# Side-chain swaps in a nanobody against an archaeal acylphosphatase

The binder covered a lysine-rich helix and the neighbouring strands of an acylphosphatase from a Candidatus Woesearchaeota archaeon. It was a nanobody (VHH) of 122 residues, numbered sequentially here rather than by an antibody scheme.

Target sequence: MPSKRYHFTVHGRVQGVFFRKHIKEKADKLGVKGYVKNGSDGNSVEVVAEGEEQQLKELLKFCKIGPTAAKVNRVDFNEAEFENAFGEFVIEY

Starting nanobody: QVQLVESGGGVVQAGGSLRLSCAASGSSFKVELWAWYRQAPGNVRRLVAAIDSNNGATNYEDSVRGRFTISRDNAENTVSLQMNSLKPEDTAIYYCNVLYYDSDSGSYRESWGQGTQVTVSS

Predicted structure:
């Protein structure tokens, strides 16, 4: 299976609700690498993810739902060029 | 591009029930996740319920858990939302959303319905 790279922006009441922690936990279970950080607008989180397409799909599904405390309004996502840029999934501050 | 058609909205008394339906049409697609969102007057759109088309796993917003049931029909490419014990605070425009794989482009895409009004009178 070819590896891919996706960029997600999760919009909503998604900061201050442990969303980044839950995304990292999910990505680690899936074997997906990359990072998540809070968006500068206070109302988004940004994810860059690399891995197998099936696992990236599962991470996207997770982001579209969000943890119970989050209120997800929409997720913008797009495929980007795979760079093999990450050794693990991290939270960026 | 996958097109979505919602139906089943309307006006109902508090305590009543409605069933929303949404059908997806298009070429060369496979549904991955169905969702219903709603937008109440003066508020942002919020997730109500979702169902994984492959394994049937569901997720619900806390305020609707136990009252609403999401279900899908993979053969017909449809999703439904059974809404029981309706309350005035359930009044909103309800939007169908689908995440799908587009085999022509080789990528995941999403589509939104135009929305259907649900009004619950007290």
């Amino acid at each position: 299976m070819p590896s891919k790279r996706y960029h997600f922006t999760v919009h909503g009441r998604v900061q201050g609700v442990f969303f980044r922690k839950h995304i990292k936990e999910k990505a680690d279970k899936l074997g997906v690498k990359g990072y998540v950080k809070n968006g500068s607008d206070g109302n988004s989180v940004e994810v860059v993810a690399e891995g197998e397409e099936q696992q990236l799909k599962e991470l996207l599904k997770f982001c579209k739902i969000g943890p119970t405390a989050a209120k997800v309004n929409r997720v913008d996502f797009n495929e980007a060029e795979f760079e093999n840029a990450f050794g693990e999934f991290v939270i960026e501050y | 591009q996958v097109q979505l058609v919602e139906s089943g909205g309307g006006v109902v008394q508090a305590g009543g029930s409605l069933r929303l339906s949404c059908a997806a049409s298009g070429s060369s697609f496979k549904v991955e996740l169905w969702a219903w969102y709603r937008q109440a007057p003066g508020n942002v759109r919020r997730l109500v319920a979702a169902i994984d088309s492959n394994n049937g796993a569901t997720n619900y917003e806390d305020s609707v858990r136990g009252r609403f049931t999401i279900s899908r029909d993979n053969a017909e490419n449809t999703v439904s939302l059974q809404m029981n014990s309706l309350k005035p605070e359930d009044t909103a425009i309800y939007y169908c959303n689908v995440l799908y794989y587009d085999s022509d482009s080789g990528s995941y895409r999403e589509s939104w319905g135009q929305g259907t009004q649900v009004t619950v009178s007290s």

All structures and binding effects below were computed, not measured. Each design was compared with the baseline, meaning the best design up to that point. Swaps are always in the binder.

## 1. L33→A

L33, in CDR1, lay against K61 and K64 on the target helix. With alanine there, recognition of the target was predicted to deteriorate sharply, and no reliable pose emerged. A methyl group probably could not cover the lysines' hydrocarbon stems as leucine had.

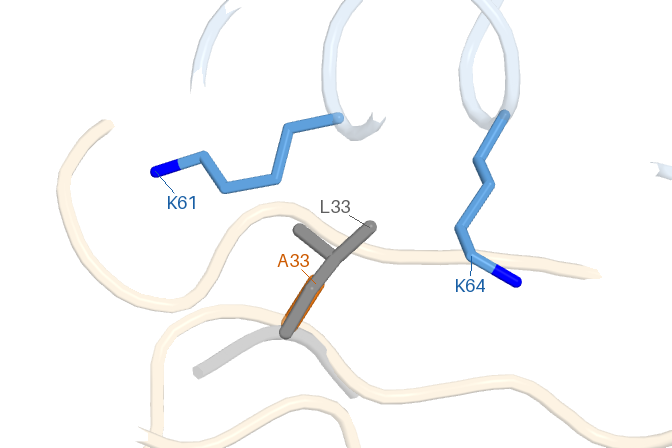
L33→A beside target K61 and K64, with the old side chain gray, the new one orange and target residues blue. In every panel, a dashed line is a polar contact in that particular model; the text counts only contacts that most of the models share.

## 2. E32→V

E32, also in CDR1, rested against target K57 and formed salt bridges with it and K61. Once valine was substituted, the modelled interaction was severely undermined. The binder could not be placed with confidence, plausibly because the lysines had lost an acidic partner.

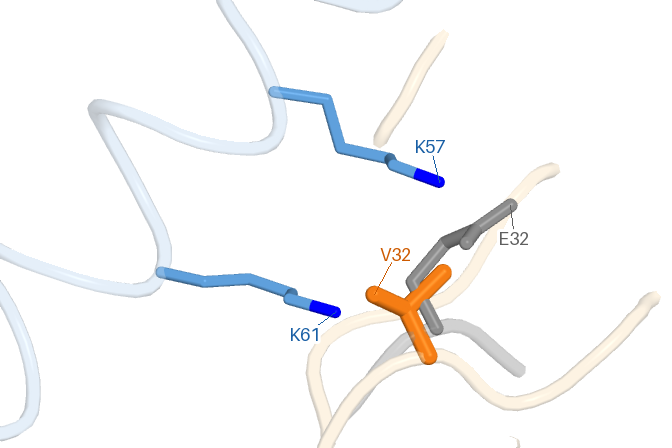
E32→V beside target K57 and K61.

## 3. L99→V

L99, in CDR3, nestled against target L60, K64 and F77. Following the swap, the complex was predicted to be far less stable, with no dependable pose. Valine is also hydrophobic, but shorter and branched nearer the backbone, so it may have fallen short of this patch.

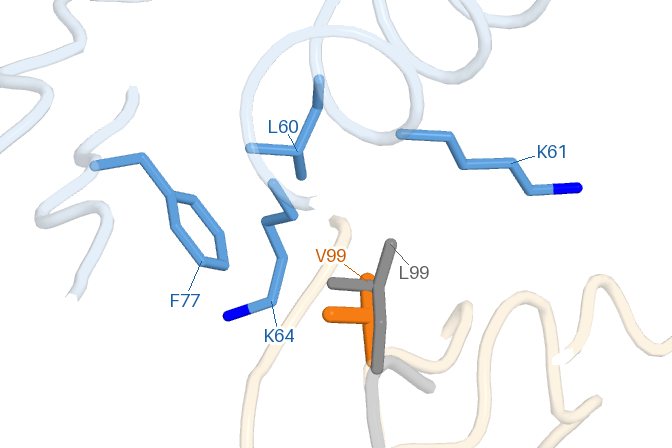
L99→V among target L60, K61, K64 and F77.

## 4. S107→P

S107, in CDR3, only grazed target Y6 and E79. The proline variant was predicted to engage the target far less strongly than the baseline, and its placement was uncertain. Such light contacts hardly explained this, but proline restricts the backbone and may have disturbed the neighbouring G106, whose backbone hydrogen-bonded to target K4.

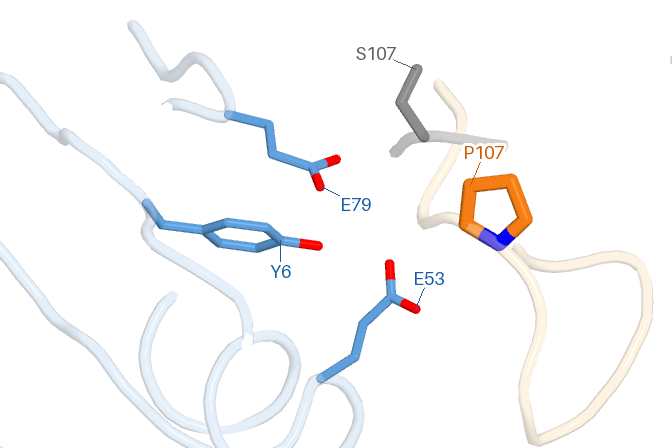
S107→P near target Y6, E53 and E79.

## 5. E32→Q

Glutamine offered nearly the same shape as the glutamate that paired with target K57 and K61, without the charge. Once it was introduced, the computed interaction weakened drastically and no trustworthy pose remained. Together with the valine result, this suggested that position 32 needed the negative charge itself.

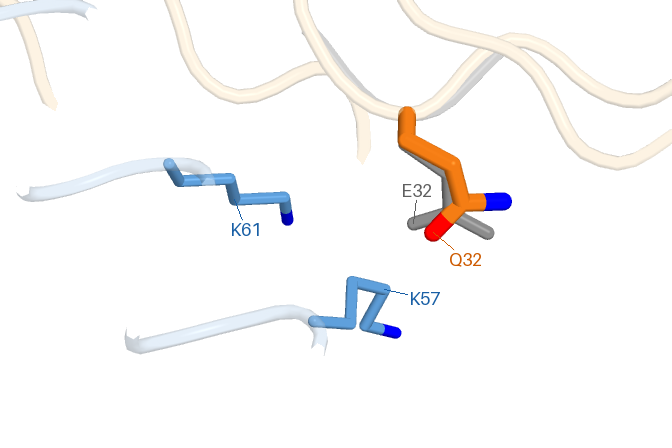
E32→Q, laid onto the earlier design's pose, beside target K57 and K61.

## 6. D52→T

D52, in CDR2, formed a salt bridge with target K61 while sitting near the like charge of target E58. The threonine variant was predicted to bind much less tightly than the baseline, and its docking was unresolved. The attraction to K61 apparently outweighed any repulsion from E58.

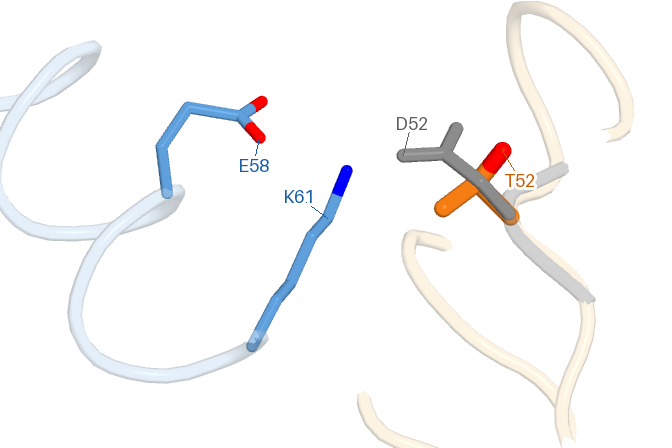
D52→T beside target E58 and K61.

## 7. N54→Q

N54, in CDR2, brushed target K57 and K61. With the longer amide, recognition was expected to continue essentially unaltered. Q54 just reached K61, and binder D52 settled against that lysine, but exchanging one neutral amide for another seemed to add little. The baseline kept N54.

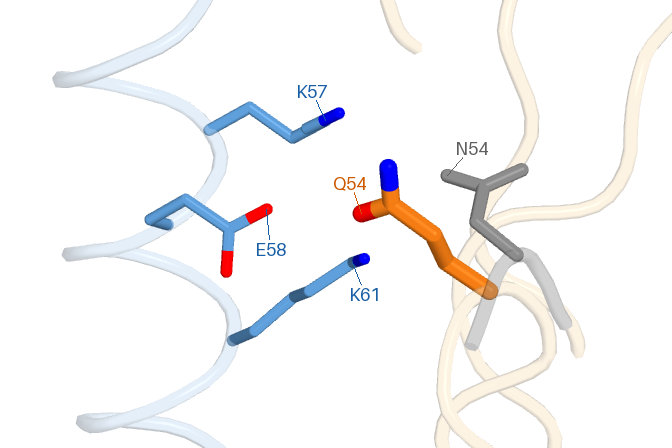
N54→Q near target K57, E58 and K61.

## 8. Y101→F

Y101, in CDR3, made only glancing contact with target E53. Once phenylalanine replaced it, the modelled interaction was preserved at about the baseline level. The ring still skimmed E53, suggesting that the hydroxyl had contributed little. The swap was not carried forward.

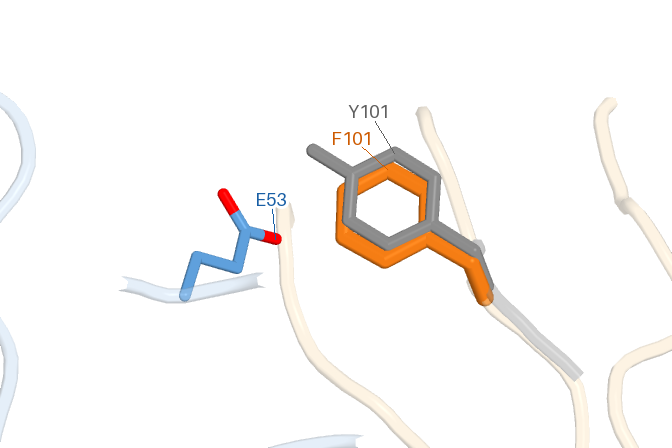
Y101→F beside target E53.

## 9. L33→E and E110→V

L33 covered target K61 and K64, while E110, in CDR3, formed a salt bridge with K64 and leaned on target F77. Following both swaps, the complex was predicted to be much less stable and had no credible pose. An acid might have seemed suited to the lysines, but the pair removed both leucine's hydrophobic cover and a polar partner for K64. Their effects could not be separated.

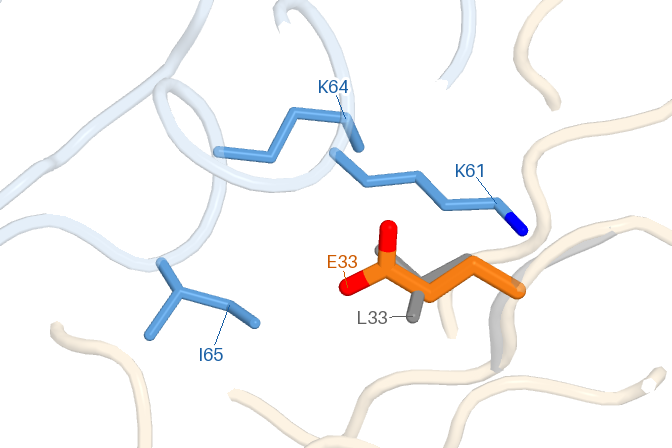
L33→E, laid onto the earlier design's pose, near target K61, K64 and I65.

## 10. N59→F

N59, in CDR2, sat against target I65. The phenylalanine variant was predicted to engage the target more strongly than the baseline. F59 kept that contact, and elsewhere binder E61 gained a salt bridge with target K71. An aromatic ring probably suited the nonpolar isoleucine better than an amide had. This design became the baseline.

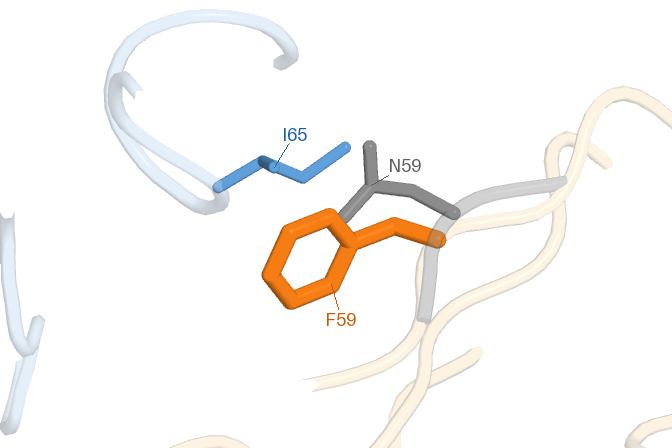
N59→F beside target I65.

## 11. L33→V and R109→Y

L33 lay across target K61 and K64, whereas R109, in CDR3, scarcely met target F77. Once both swaps were introduced, the computed interaction weakened greatly, leaving the binder's position in doubt. Shortening L33 was a plausible cause, given the alanine result, although tyrosine at 109 was never tested alone.

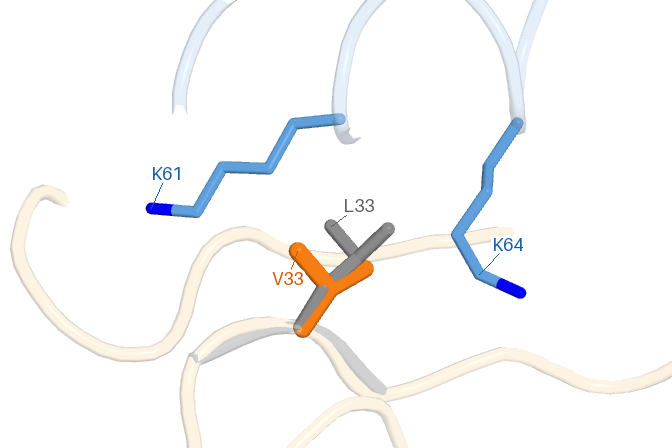
L33→V, laid onto the earlier design's pose, beside target K61 and K64.

## 12. A50→S and S107→K

A50, in CDR2, touched target I65, and S107 lay at the fringe of target Y6 and E79. The double variant was predicted to bind less tightly than the baseline. S50 retained only faint contact with I65, and K107 grazed E79 without forming a salt bridge. A hydroxyl may have suited the isoleucine poorly, but either swap could have been responsible.

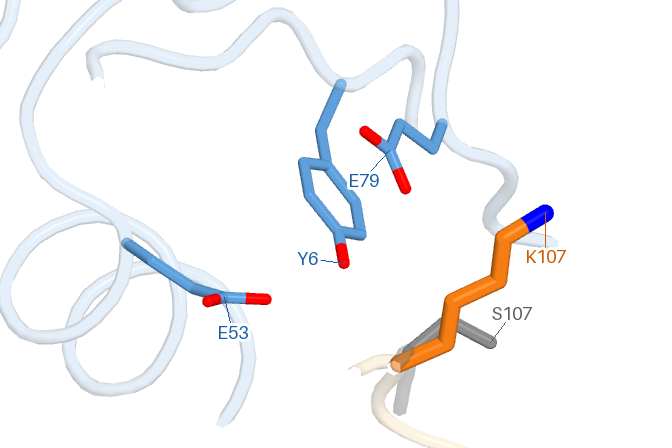
S107→K near target Y6, E53 and E79.

## 13. Y101→F and Y108→P

Y101 skimmed target E53, and Y108, further along CDR3, rested on target E53 and K57. With both swaps, recognition was predicted to deteriorate steeply, and no convincing pose was found. Y101→F alone had been neutral on the starting design, so proline was the likelier cause. It would have removed a large side chain and constrained the loop.

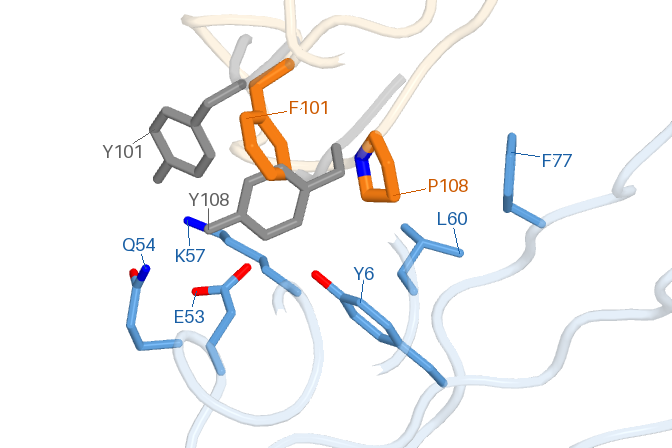
Y108→P and Y101→F with target Y6, E53, Q54, K57, L60 and F77.

## 14. N54→D and Y108→L

N54 lay just within reach of target K57 and K61, while Y108 pressed against target E53 and K57. Once both swaps were made, the modelled interaction was strengthened. D54 formed salt bridges with K57 and K61. L108 kept the tyrosine's contacts and also met target Y6, adding a backbone hydrogen bond to it.

Elsewhere, binder D52 and Y101 closed onto target K61 and E53 respectively, and binder S107 hydrogen-bonded to target E79, though binder A50 eased off target I65. Both the added charge and a better-seated CDR3 could have helped. The swaps entered the baseline together.

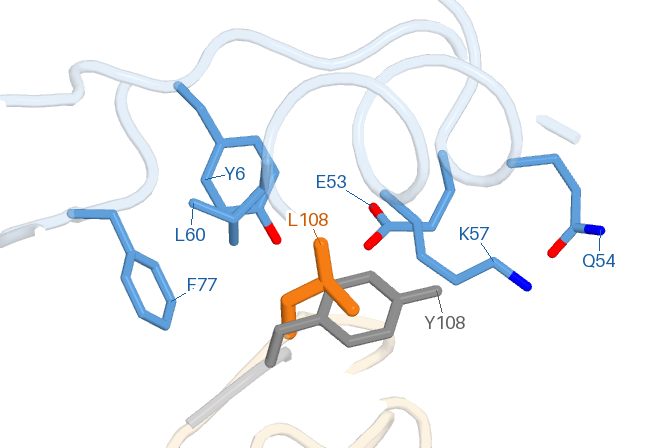
Y108→L among target Y6, E53, Q54, K57, L60 and F77.

## 15. Y101→M

Y101 now lay against target E53. Following the swap to methionine, the complex was predicted to be about equally stable. M101 made the same contact, so an aromatic ring appeared unnecessary here. The baseline retained tyrosine.

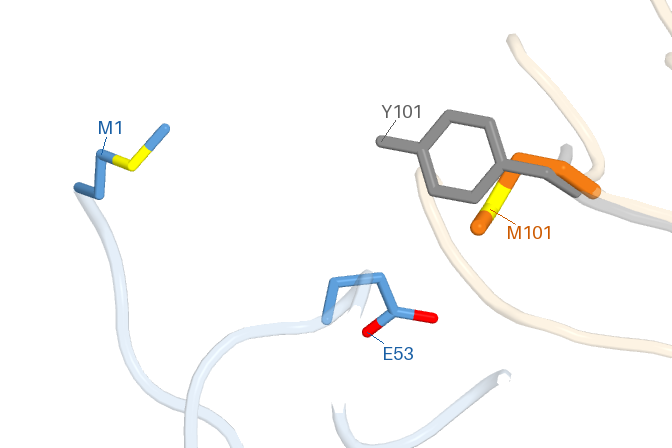
Y101→M near target M1 and E53.

## 16. E110→Q

E110 still formed its salt bridge with target K64 and touched target F77. The glutamine variant was predicted to engage the target more strongly than the baseline. Q110 stayed against F77 and hydrogen-bonded to both K64 and the backbone of target V75. In the binder's framework, Y37 and V44 gained contact with target N73, and R46 with target K71.

An amide can donate hydrogen bonds as well as accept them, which probably let it serve the lysine and the strand together. This design became the baseline.

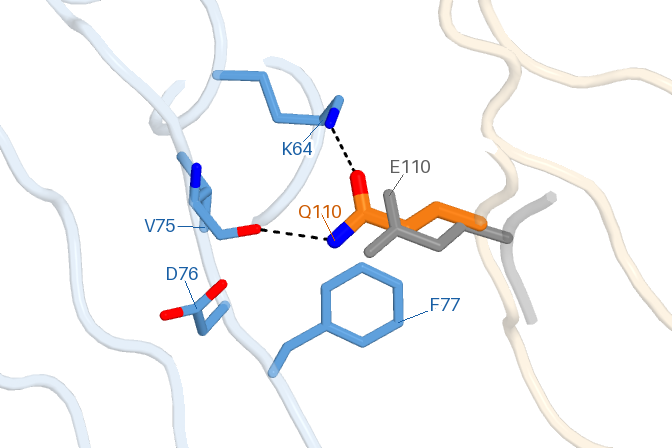
E110→Q among target K64, V75, D76 and F77.

## 17. Y101→R and S107→I

Y101 rested on target E53, and S107 hydrogen-bonded to target E79. Once both swaps were introduced, the computed interaction weakened markedly. R101 formed a salt bridge with E53 but brought positive charge close to target K57, while I107 lost the hydrogen bond and only brushed E79.

Binder G106 also lost its backbone hydrogen bond to target K4, and binder V44 and R46 lost contacts with target N73. Repulsion, a disturbed loop or both may have outweighed the new salt bridge.

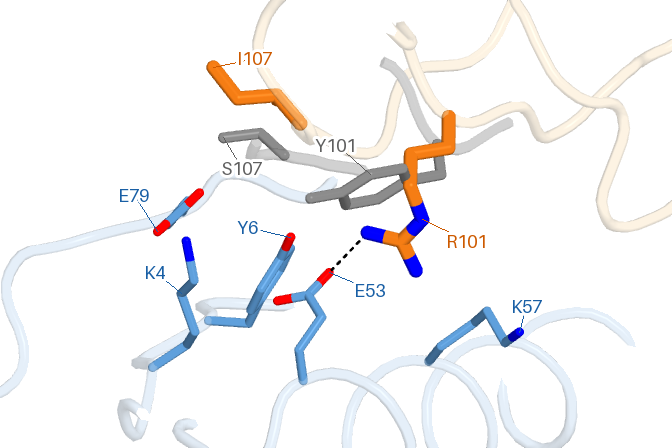
Y101→R and S107→I with target K4, Y6, E53, K57 and E79.

## 18. A50→F

In this baseline, A50 again sat against target I65. The phenylalanine variant was predicted to bind far less tightly. F50 reached target K61 as well as I65, and binder L108 gained contact with target F77. However, binder E32 lost its salt bridge and backbone hydrogen bond to K61, binder Y37 left target N73, and binder R46 neared the like charge of target K71. The ring was probably too bulky and shifted the interface.

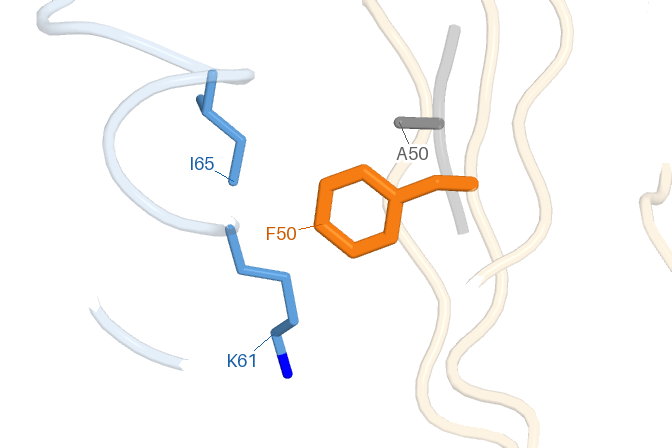
A50→F beside target K61 and I65.

## The best design

Design 16 was the best overall, carrying N59→F, N54→D, Y108→L and E110→Q. It was predicted to bind far better than the starting nanobody, with a confidently modelled interface.

Final nanobody: QVQLVESGGGVVQAGGSLRLSCAASGSSFKVELWAWYRQAPGNVRRLVAAIDSDNGATFYEDSVRGRFTISRDNAENTVSLQMNSLKPEDTAIYYCNVLYYDSDSGSLRQSWGQGTQVTVSS

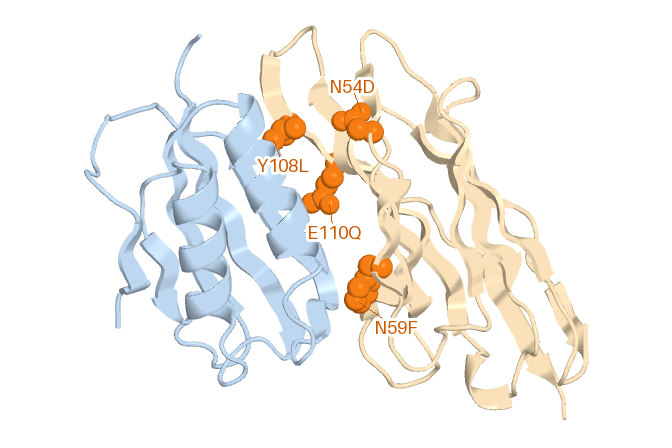
The final complex, with the target pale blue, the binder pale orange and side chains that differ from the start as orange spheres.

## What this target wants from a binder

The predictions favored acids facing target K57 and K61. Binder E32 and D52 did not tolerate the neutral replacements tried, and D54 joined them as part of a beneficial pair of swaps. Near target K64 and the V75 backbone, however, glutamine was preferred to glutamate at binder position 110.

They also favored hydrophobic side chains of matching size: leucine at binder 33 over the stems of target K61 and K64, and leucine at 99 against target L60 and F77. Leucine at 108 fitted beside target Y6, E53 and K57, though it was never tested alone. Around target I65, binder position 59 benefited from phenylalanine, while 50 fared best as alanine. Position 101 accepted tyrosine, phenylalanine or methionine, and 107 fared best as serine.

The models argued against shortening L33 or L99, adding bulk at 50, or placing proline at 107 or, probably, 108. With less certainty, they also disfavored positive charge near target K57.